# Shaping a nanobody against an antibiotic biosynthesis monooxygenase

The target is an antibiotic biosynthesis monooxygenase from Actinomycetes, possibly a single domain of the full protein. The site combines a beta strand, the loop leading into it and a neighbouring helical surface. The binder is a 115-residue nanobody.

Target sequence: MSVVVVATLTPQPGKLQQILDAFALVAPKVHDEPGCELYAAHRSANHVVIIERWSEAADLAAHAAGTPMTQLNALLRGLQSEPTDVTVLENVPFGDPLKGTIQ

Starting nanobody: EVQLVESGGGLVQAGESLRLSCAASGSISNFFELGWYRQPPGKQREGVAAIFIDDFIEYAESVKGRFAISKANAKNTVYLQMNSLRPEDTAVYYCKVIRQSQNYWGQGTQVTVSS

Folding the sequences together gives this model.
């Protein structure tokens, strides 16, 4: 069963671009990980939000313990004002199967 | 299914310490995240401290150096040691566990720090 993750990062003042730069380095490596179906960075004025989809819970667990994530954590040191907020989700598709599912 | 029960809250004076405990009804050894959040009066819930997989730990900047998160796997318990408490630390404190693609929350324990 696929797993959706929403991870929200809250930058220290003036650190949003440095967080984005860290994801620019690491995201291509995450895309190569087994079971990665989506790993997409988004931003608002005050947050960076990563929306993820993994083919199954075991793939998410391997990602969380994997080398790209270890590199990301090192790059993010000192850039956030609070811990990364992580929520795991199951998609509940309504209506059109394409529009009701995260691409 | 995991149930979480927080304890250790109360009323203290500024500068004092408290230790919060979060007892889980199931194993916490295969977690993605073990964390503490707080909701100050009239404000949104905010992250305080988290242990991620491989024991990577993050703190909110406002508590760094004063608070310490830990766990005891044998007791299925997550702790938050809160030192040098300030009135702005007044909040309901919540335990959070992410395990096997599920998010679990406790019901919260009140911490009140008087000046």
């Amino acid at each position: 069963m696929s797993v959706v993750v929403v991870a929200t990062l809250t930058p220290q003042p003036g650190k949003l671009q440095q967080i984005l730069d860290a994801f620019a380095l690491v995201a291509p490596k995450v895309h190569d990980e087994p079971g990665c179906e989506l790993y997409a960075a988004h931003r608002s004025a005050n947050h960076v939000v990563i929306i993820e989809r993994w083919s199954e819970a075991a793939d998410l667990a391997a990602h969380a313990a994997g080398t790209p994530m270890t590199q990301l954590n090192a790059l993010l040191r000192g850039l956030q004002s609070e811990p990364t907020d992580v929520t795991v989700l199951e998609n509940v598709p309504f209506g059109d199967p394409l529009k009701g599912t995260i691409q | 299914e995991v149930q979480l029960v927080e304890s250790g809250g109360g009323l203290v004076q500024a500068g004092e310490s408290l230790r919060l405990s979060c007892a889980a009804s199931g194993s916490i050894s295969n977690f993605f995240e073990l964390g503490w959040y707080r909701q100050p009066p009239g404000k949104q819930r905010e992250g305080v401290a988290a242990i991620f997989i491989d024991d990577f730990i993050e703190y909110a900047e406002s508590v760094k150096g004063r608070f310490a998160i830990s766990k005891a796997n044998a007791k299925n318990t997550v702790y938050l040691q809160m030192n040098s408490l300030r009135p702005e630390d007044t909040a309901v404190y919540y335990c959070k566990v992410i395990r096997q693609s599920q998010n679990y929350w406790g019901q919260g324990t009140q911490v009140t720090v008087s000046s």

Every structure and binding outcome here is a computer prediction, and none has been measured. Residues are numbered sequentially along each chain, without an antibody numbering scheme.

At the start, the nanobody's third binding loop, CDR3, lies along the target strand from Asp85 to Val88. CDR1 and CDR2 reach the helices, while CDR2 and the framework meet the target loop from Ser81 to Thr84. Each mutant is made from the best design so far and compared with it.

## 1. I98M

The short version for I98M: likely far worse binding. In CDR3, Ile98 rests against the target's Val86 and Val88, whereas the methionine mutant has no reliable docked position. A stiff, branched side chain may suit these valines better than a long, flexible one. Ile98 stays.

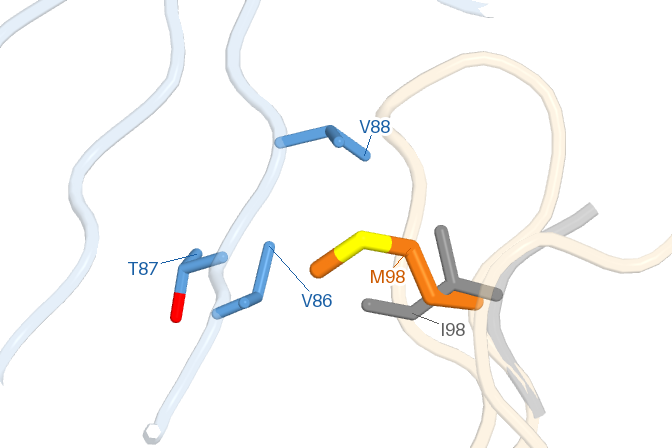
I98M laid onto the earlier pose, with the old side chain gray, the new one orange and target Val86, Thr87 and Val88 blue. Each close-up shows one of several predicted models, with close polar atoms joined by dashes; the text follows the consensus of the predictions, so the two can differ.

## 2. N103F

For the N103F mutant, predicted binding deteriorates sharply. Asn103 in CDR3 hydrogen bonds to the backbone of target Val88, and with phenylalanine the nanobody's placement becomes uncertain. The ring cannot make that bond and needs more room, either of which could matter. Asn103 is kept.

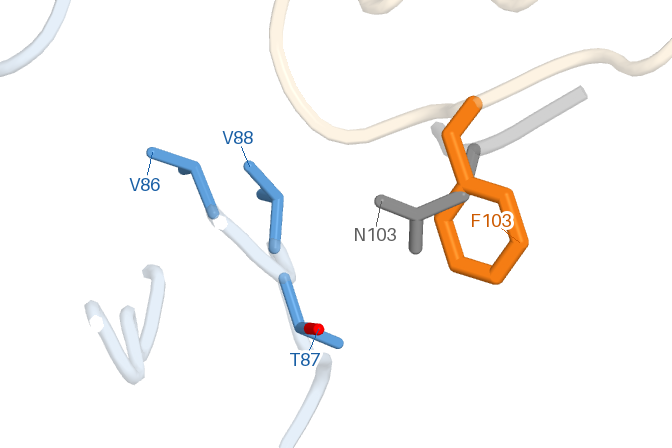
N103F beside target Val86, Thr87 and Val88.

## 3. E58W

Against the target, the E58W form is predicted to perform far worse than the best design so far. Glu58 in CDR2 lies against target Pro83 and hydrogen bonds to the Thr84 backbone. Tryptophan yields no convincing complex, perhaps because a bulky ring fits poorly where a slim, polar side chain meets the loop. The replacement is dropped.

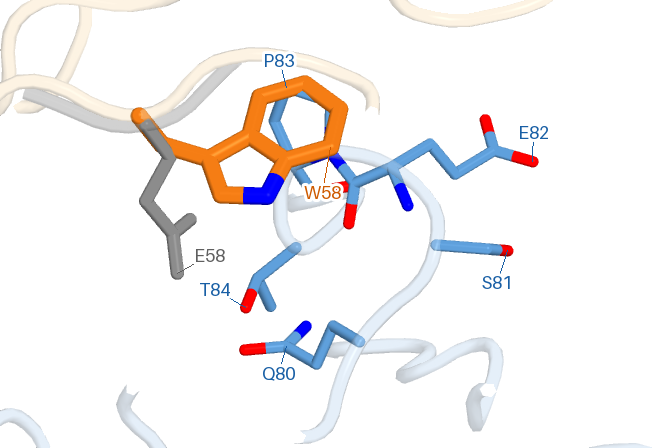
E58W laid onto the earlier pose, beside target Gln80 through Thr84.

## 4. K96L

The short version for K96L: much weaker binding is expected. Lys96 in CDR3 forms a salt bridge with target Asp85 and a hydrogen bond to the Val86 backbone. Leucine's side chain can do neither, which may be why this mutant cannot be placed with confidence. Lys96 remains.

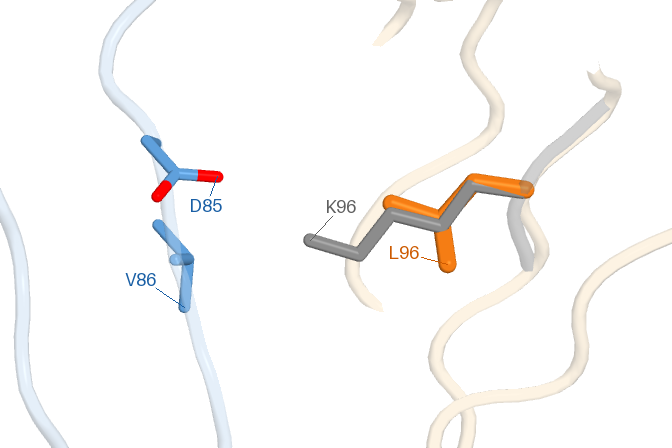
K96L laid onto the earlier pose, near target Asp85 and Val86.

## 5. D54N

For the D54N mutant, predicted binding improves. Asp54 in CDR2 only grazes target Ala65, while asparagine settles against it. The two side chains are nearly the same size, so a plausible reason is that a neutral amide is easier than a charge to hold beside a nonpolar methyl group. D54N is carried forward.

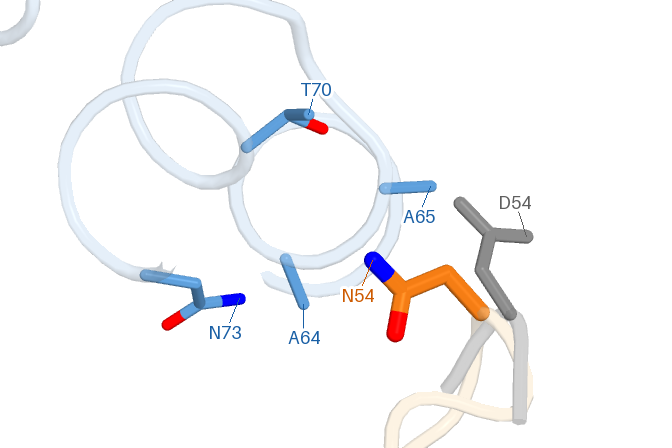
D54N with target Ala64, Ala65, Thr70 and Asn73.

## 6. E58M

The E58M form is computed to perform far worse than the best design so far. Where the binder's Glu58 met target Pro83 and Thr84, methionine leaves no dependable arrangement. Since it is much slimmer than tryptophan, bulk alone is unlikely to explain both results, and the missing carboxylate is the common suspect. Glu58 stays.

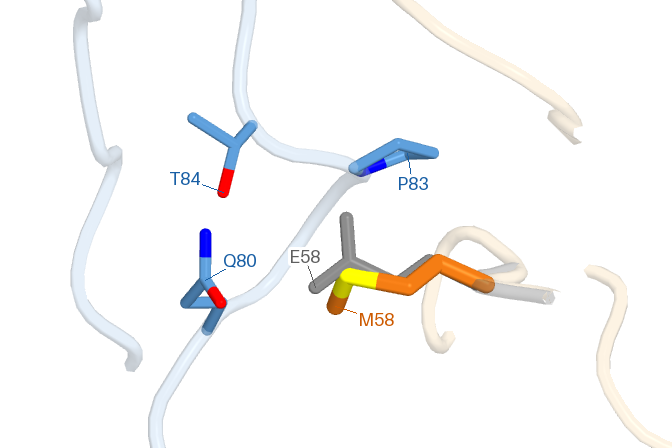
E58M laid onto the earlier pose, near target Gln80, Pro83 and Thr84.

## 7. F32L

The short version for F32L: better binding is predicted. In the best design so far, Phe32 of CDR1 leans on target Leu60, and leucine reaches both Leu60 and Ala61. Nearby, binder Asn54 gains a hydrogen bond to target Asn73, while binder Ile53 lets go of Ala61. A smaller hydrophobic side chain may let these loops sit more comfortably on the helices. F32L is adopted.

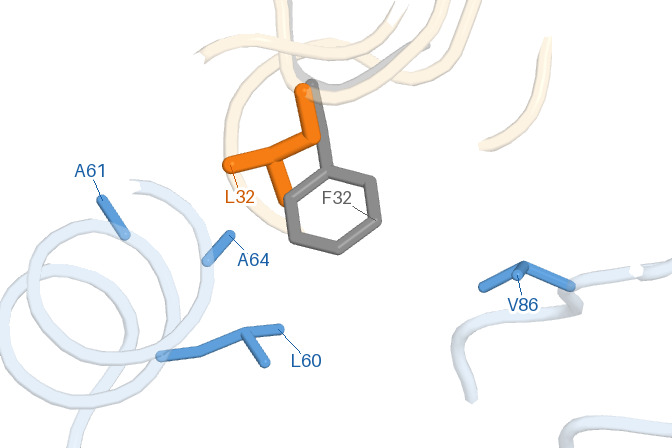
F32L among target Leu60, Ala61, Ala64 and Val86.

## 8. Q102T

For the Q102T mutant, modelled binding is essentially unchanged. Glutamine and threonine alike only brush target Val88, so this CDR3 position seems to contribute little, despite adjoining the binder's sensitive Asn103. Gln102 is retained.

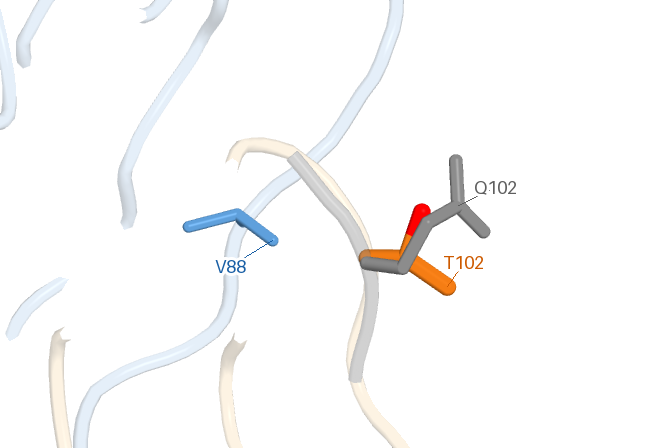
Q102T next to target Val88.

## 9. F56N and N103P

The form carrying F56N and N103P is predicted to perform far worse than the best design so far. Beforehand, Phe56 in CDR2 covers target Asn73, and binder Asn103 touches target Thr87 and Val88 while bonding to the latter's backbone. Afterwards there is no trustworthy complex to inspect. F56N removes a broad ring, and N103P removes an amide and constrains the backbone. Either could be responsible, and neither is kept.

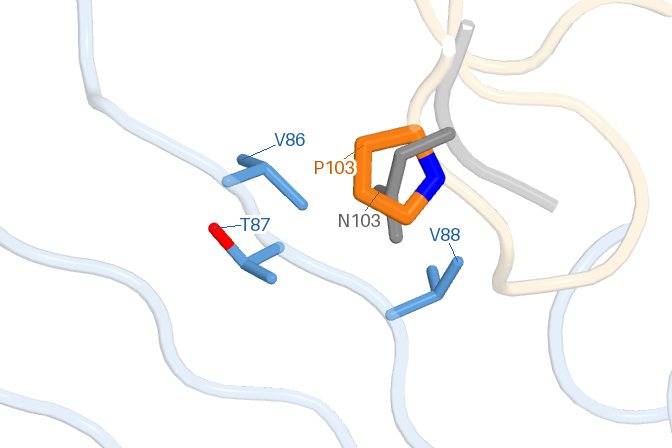
N103P laid onto the earlier pose, beside target Val86, Thr87 and Val88.

## 10. F31M and E33R

The short version for F31M with E33R: better binding is expected. Both sit in CDR1, where position 31 has no lasting target contact before or after. Glu33 hardly reaches target Thr84 and Val86, but arginine hydrogen bonds to the Thr84 backbone and lies against Val86.

Elsewhere, binder Gln100 picks up target Ala57, binder Lys96 loses its salt bridge to target Asp85, and binder Asn103 stops packing against target Val88. The contacts point toward position 33, where shedding a negative charge near the acidic Asp85 might also help, but neither replacement is tested alone. Both are carried forward.

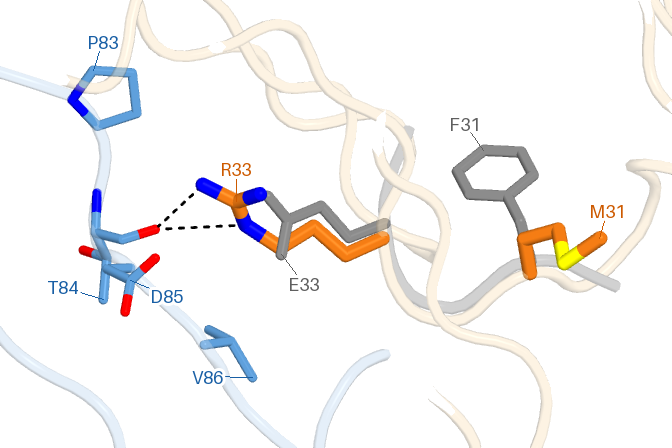
E33R and F31M with target Pro83, Thr84, Asp85 and Val86.

## 11. F56I and N103S

For the mutant with F56I and N103S, predicted binding deteriorates. Binder Ile56 still meets target Asn73, but the short Ser103 scarcely reaches target Val88 and lacks the bond to its backbone. Binder Asn54 also loses its bond to Asn73. These losses apparently outweigh the return of the Lys96 salt bridge and of binder Leu32's contact with target Ala61. The two replacements' effects cannot be separated, and both are discarded.

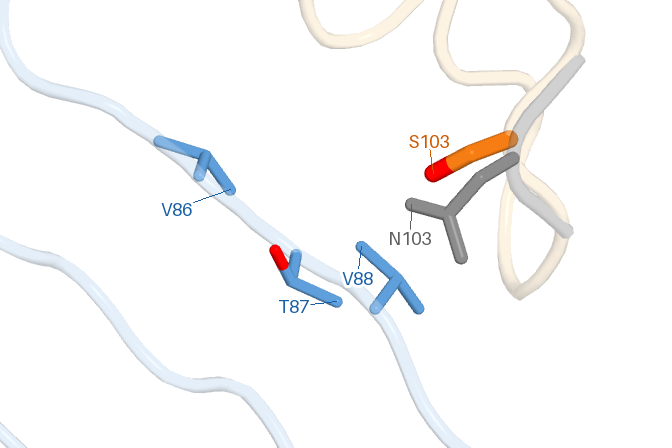
N103S beside target Val86, Thr87 and Val88.

## 12. R33T

The R33T form is predicted to perform on a par with the best design so far. Threonine keeps the contact with target Val86 but gives up arginine's bond to the Thr84 backbone. Binder Glu58 gains a bond to Thr84, possibly compensating, and binder Gln100 leaves target Ala57. Touching Val86, or simply not being acidic, may matter more here than a positive charge. Arg33 stays.

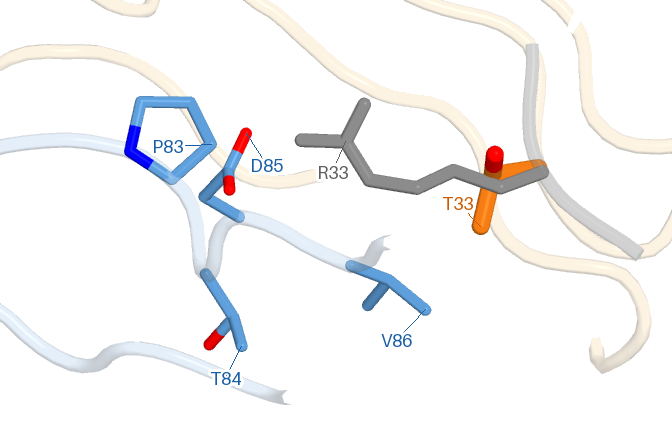
R33T with target Pro83 through Val86.

## 13. S101R

The short version for S101R: no real change in predicted binding. Ser101 in CDR3 touches target Val3. Arginine instead bonds to the backbone of target Met1 and Ser2 and rests against Met1 and Ala57. Chain ends are often mobile, so holding one with a flexible side chain may cost as much as it earns. Ser101 remains.

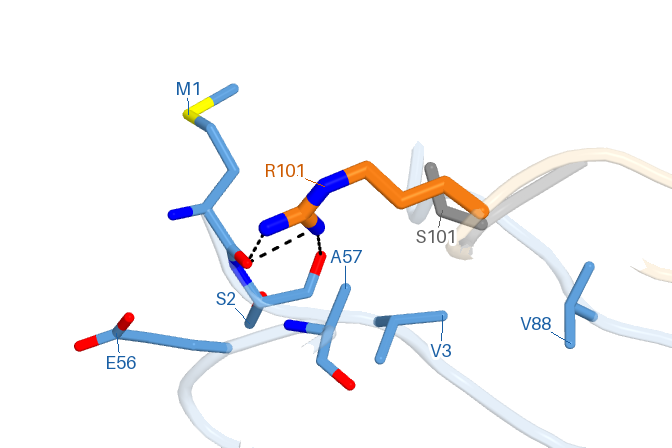
S101R near target Met1, Ser2, Val3 and Ala57.

## 14. K96I

For the K96I mutant, binding is expected to weaken. By now binder Lys96 lacks its salt bridge but still bonds to the backbone of target Val86, whereas isoleucine makes no consistent contact. Binder Leu32 and Glu58 gain contacts with target Ala61 and Thr84 respectively, and binder Gln100 loses target Ala57. Together with K96L, this suggests that lysine's long reach and amino group are useful even without the salt bridge. Lys96 is kept.

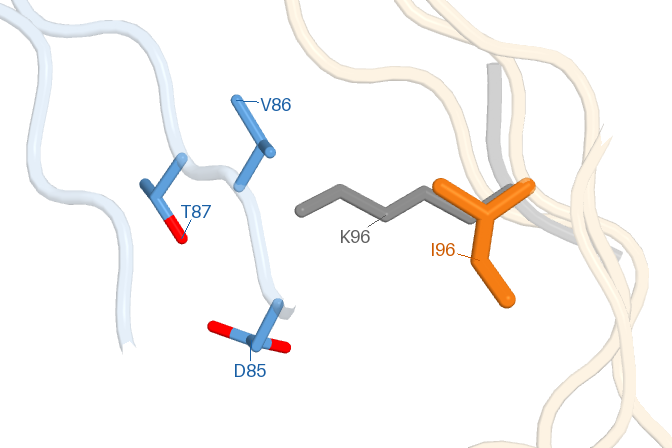
K96I beside target Asp85, Val86 and Thr87.

## 15. Y59D

The Y59D form is computed to perform about as well as the best design so far. Tyr59 in CDR2 skims target Glu82 and Pro83, and aspartate skims only Pro83. Binder Glu58 adds a bond to target Thr84 with no evident net benefit. Position 59 seems too peripheral for the new charge to matter, and tyrosine stays.

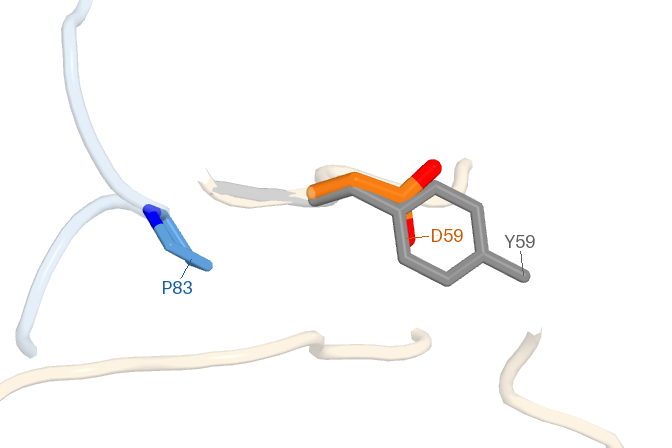
Y59D next to target Pro83.

## 16. F52M

The short version for F52M: predicted binding holds steady. Phe52 in CDR2 lightly touches target Thr84 and Val86, and methionine touches target Asn73 just as lightly. Binder Leu32 regains target Ala61, while binder Asn54 and Glu58 lose their respective bonds to Asn73 and the Thr84 backbone. Neither bond looks indispensable in this setting, so Glu58 may offer more than that bond alone. Phe52 is retained.

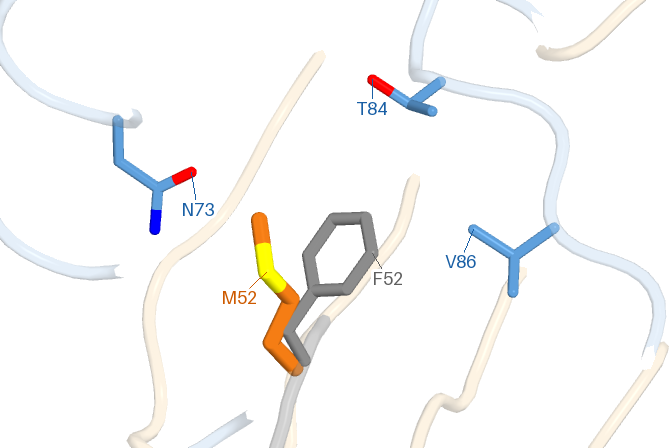
F52M with target Asn73, Thr84 and Val86.

## 17. Y59G

For the Y59G mutant, modelled binding persists about unchanged. Of tyrosine's faint contacts with target Glu82 and Pro83, only the latter survives, and binder Glu58 again gains a bond to target Thr84. That the whole side chain can go supports the idea that it does little at the interface. With no gain, Tyr59 remains.

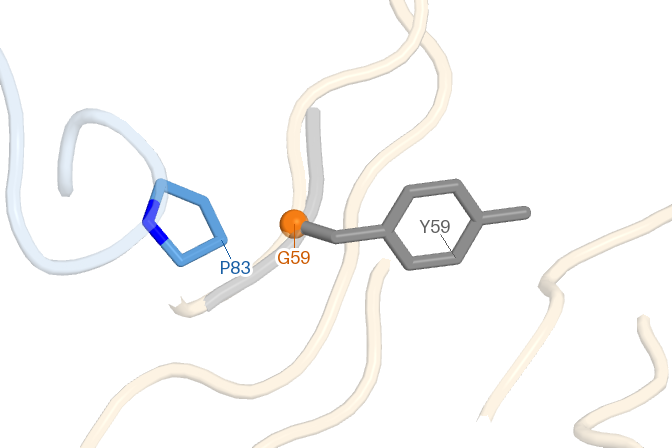
Y59G next to target Pro83.

## 18. F56L and S101L

The form with F56L and S101L is predicted to perform worse than the best design so far. Binder Leu56 maintains contact with target Asn73, and binder Leu101 keeps target Val3 while adding Ala57. However, binder Asn54 loses its bond to Asn73, and binder Gln100 loses Ala57. Leu101 may merely displace its neighbour, and Leu56 may cover the helix less well than a flat ring, but the cause is unresolved. Neither is kept.

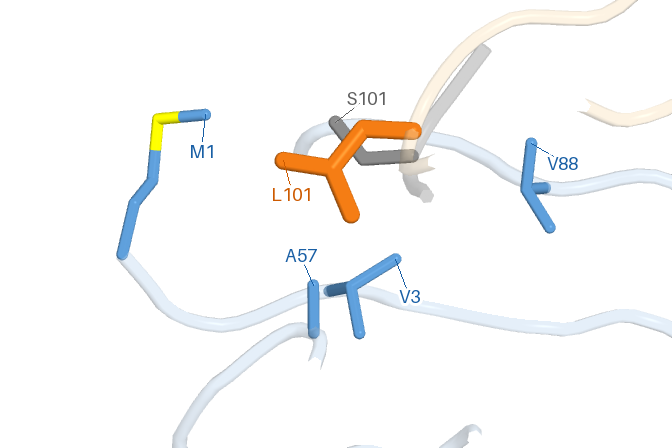
S101L near target Met1, Val3, Ala57 and Val88.

## What this target wants from a binder

The best design overall is mutant 10, which carries F31M, F32L, E33R and D54N. It is predicted to bind far better than the starting nanobody, with a confidently modelled interface.

Final nanobody: EVQLVESGGGLVQAGESLRLSCAASGSISNMLRLGWYRQPPGKQREGVAAIFINDFIEYAESVKGRFAISKANAKNTVYLQMNSLRPEDTAVYYCKVIRQSQNYWGQGTQVTVSS

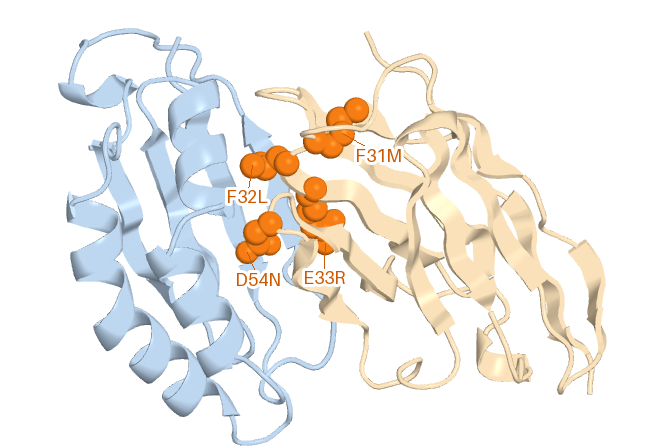
The whole final complex, with the target pale blue, the binder pale orange and the side chains that differ from the start as orange spheres.

Along the target's strand and loop, the predictions favor polar side chains that can reach backbone: binder Glu58 to target Thr84, Lys96 to Val86 and Asn103 to Val88. Every hydrophobic replacement tried alone at these binder positions weakens predicted binding. They also favor the branched Ile98 over methionine against the target's valines. At binder position 33, arginine and threonine both reach Val86 and serve about equally.

On the target's alanine-rich helical surface, the predictions favor leucine over phenylalanine at binder position 32, and neutral asparagine over aspartate at 54. Keeping binder Phe56 against target Asn73 is prudent, although it is only ever replaced alongside another residue.

Binder positions 52, 59, 101 and 102 tolerate the single replacements tried but gain nothing, even when new contacts appear. Above all, the predictions argue against trading the polar partners of the target's backbone for hydrophobic side chains.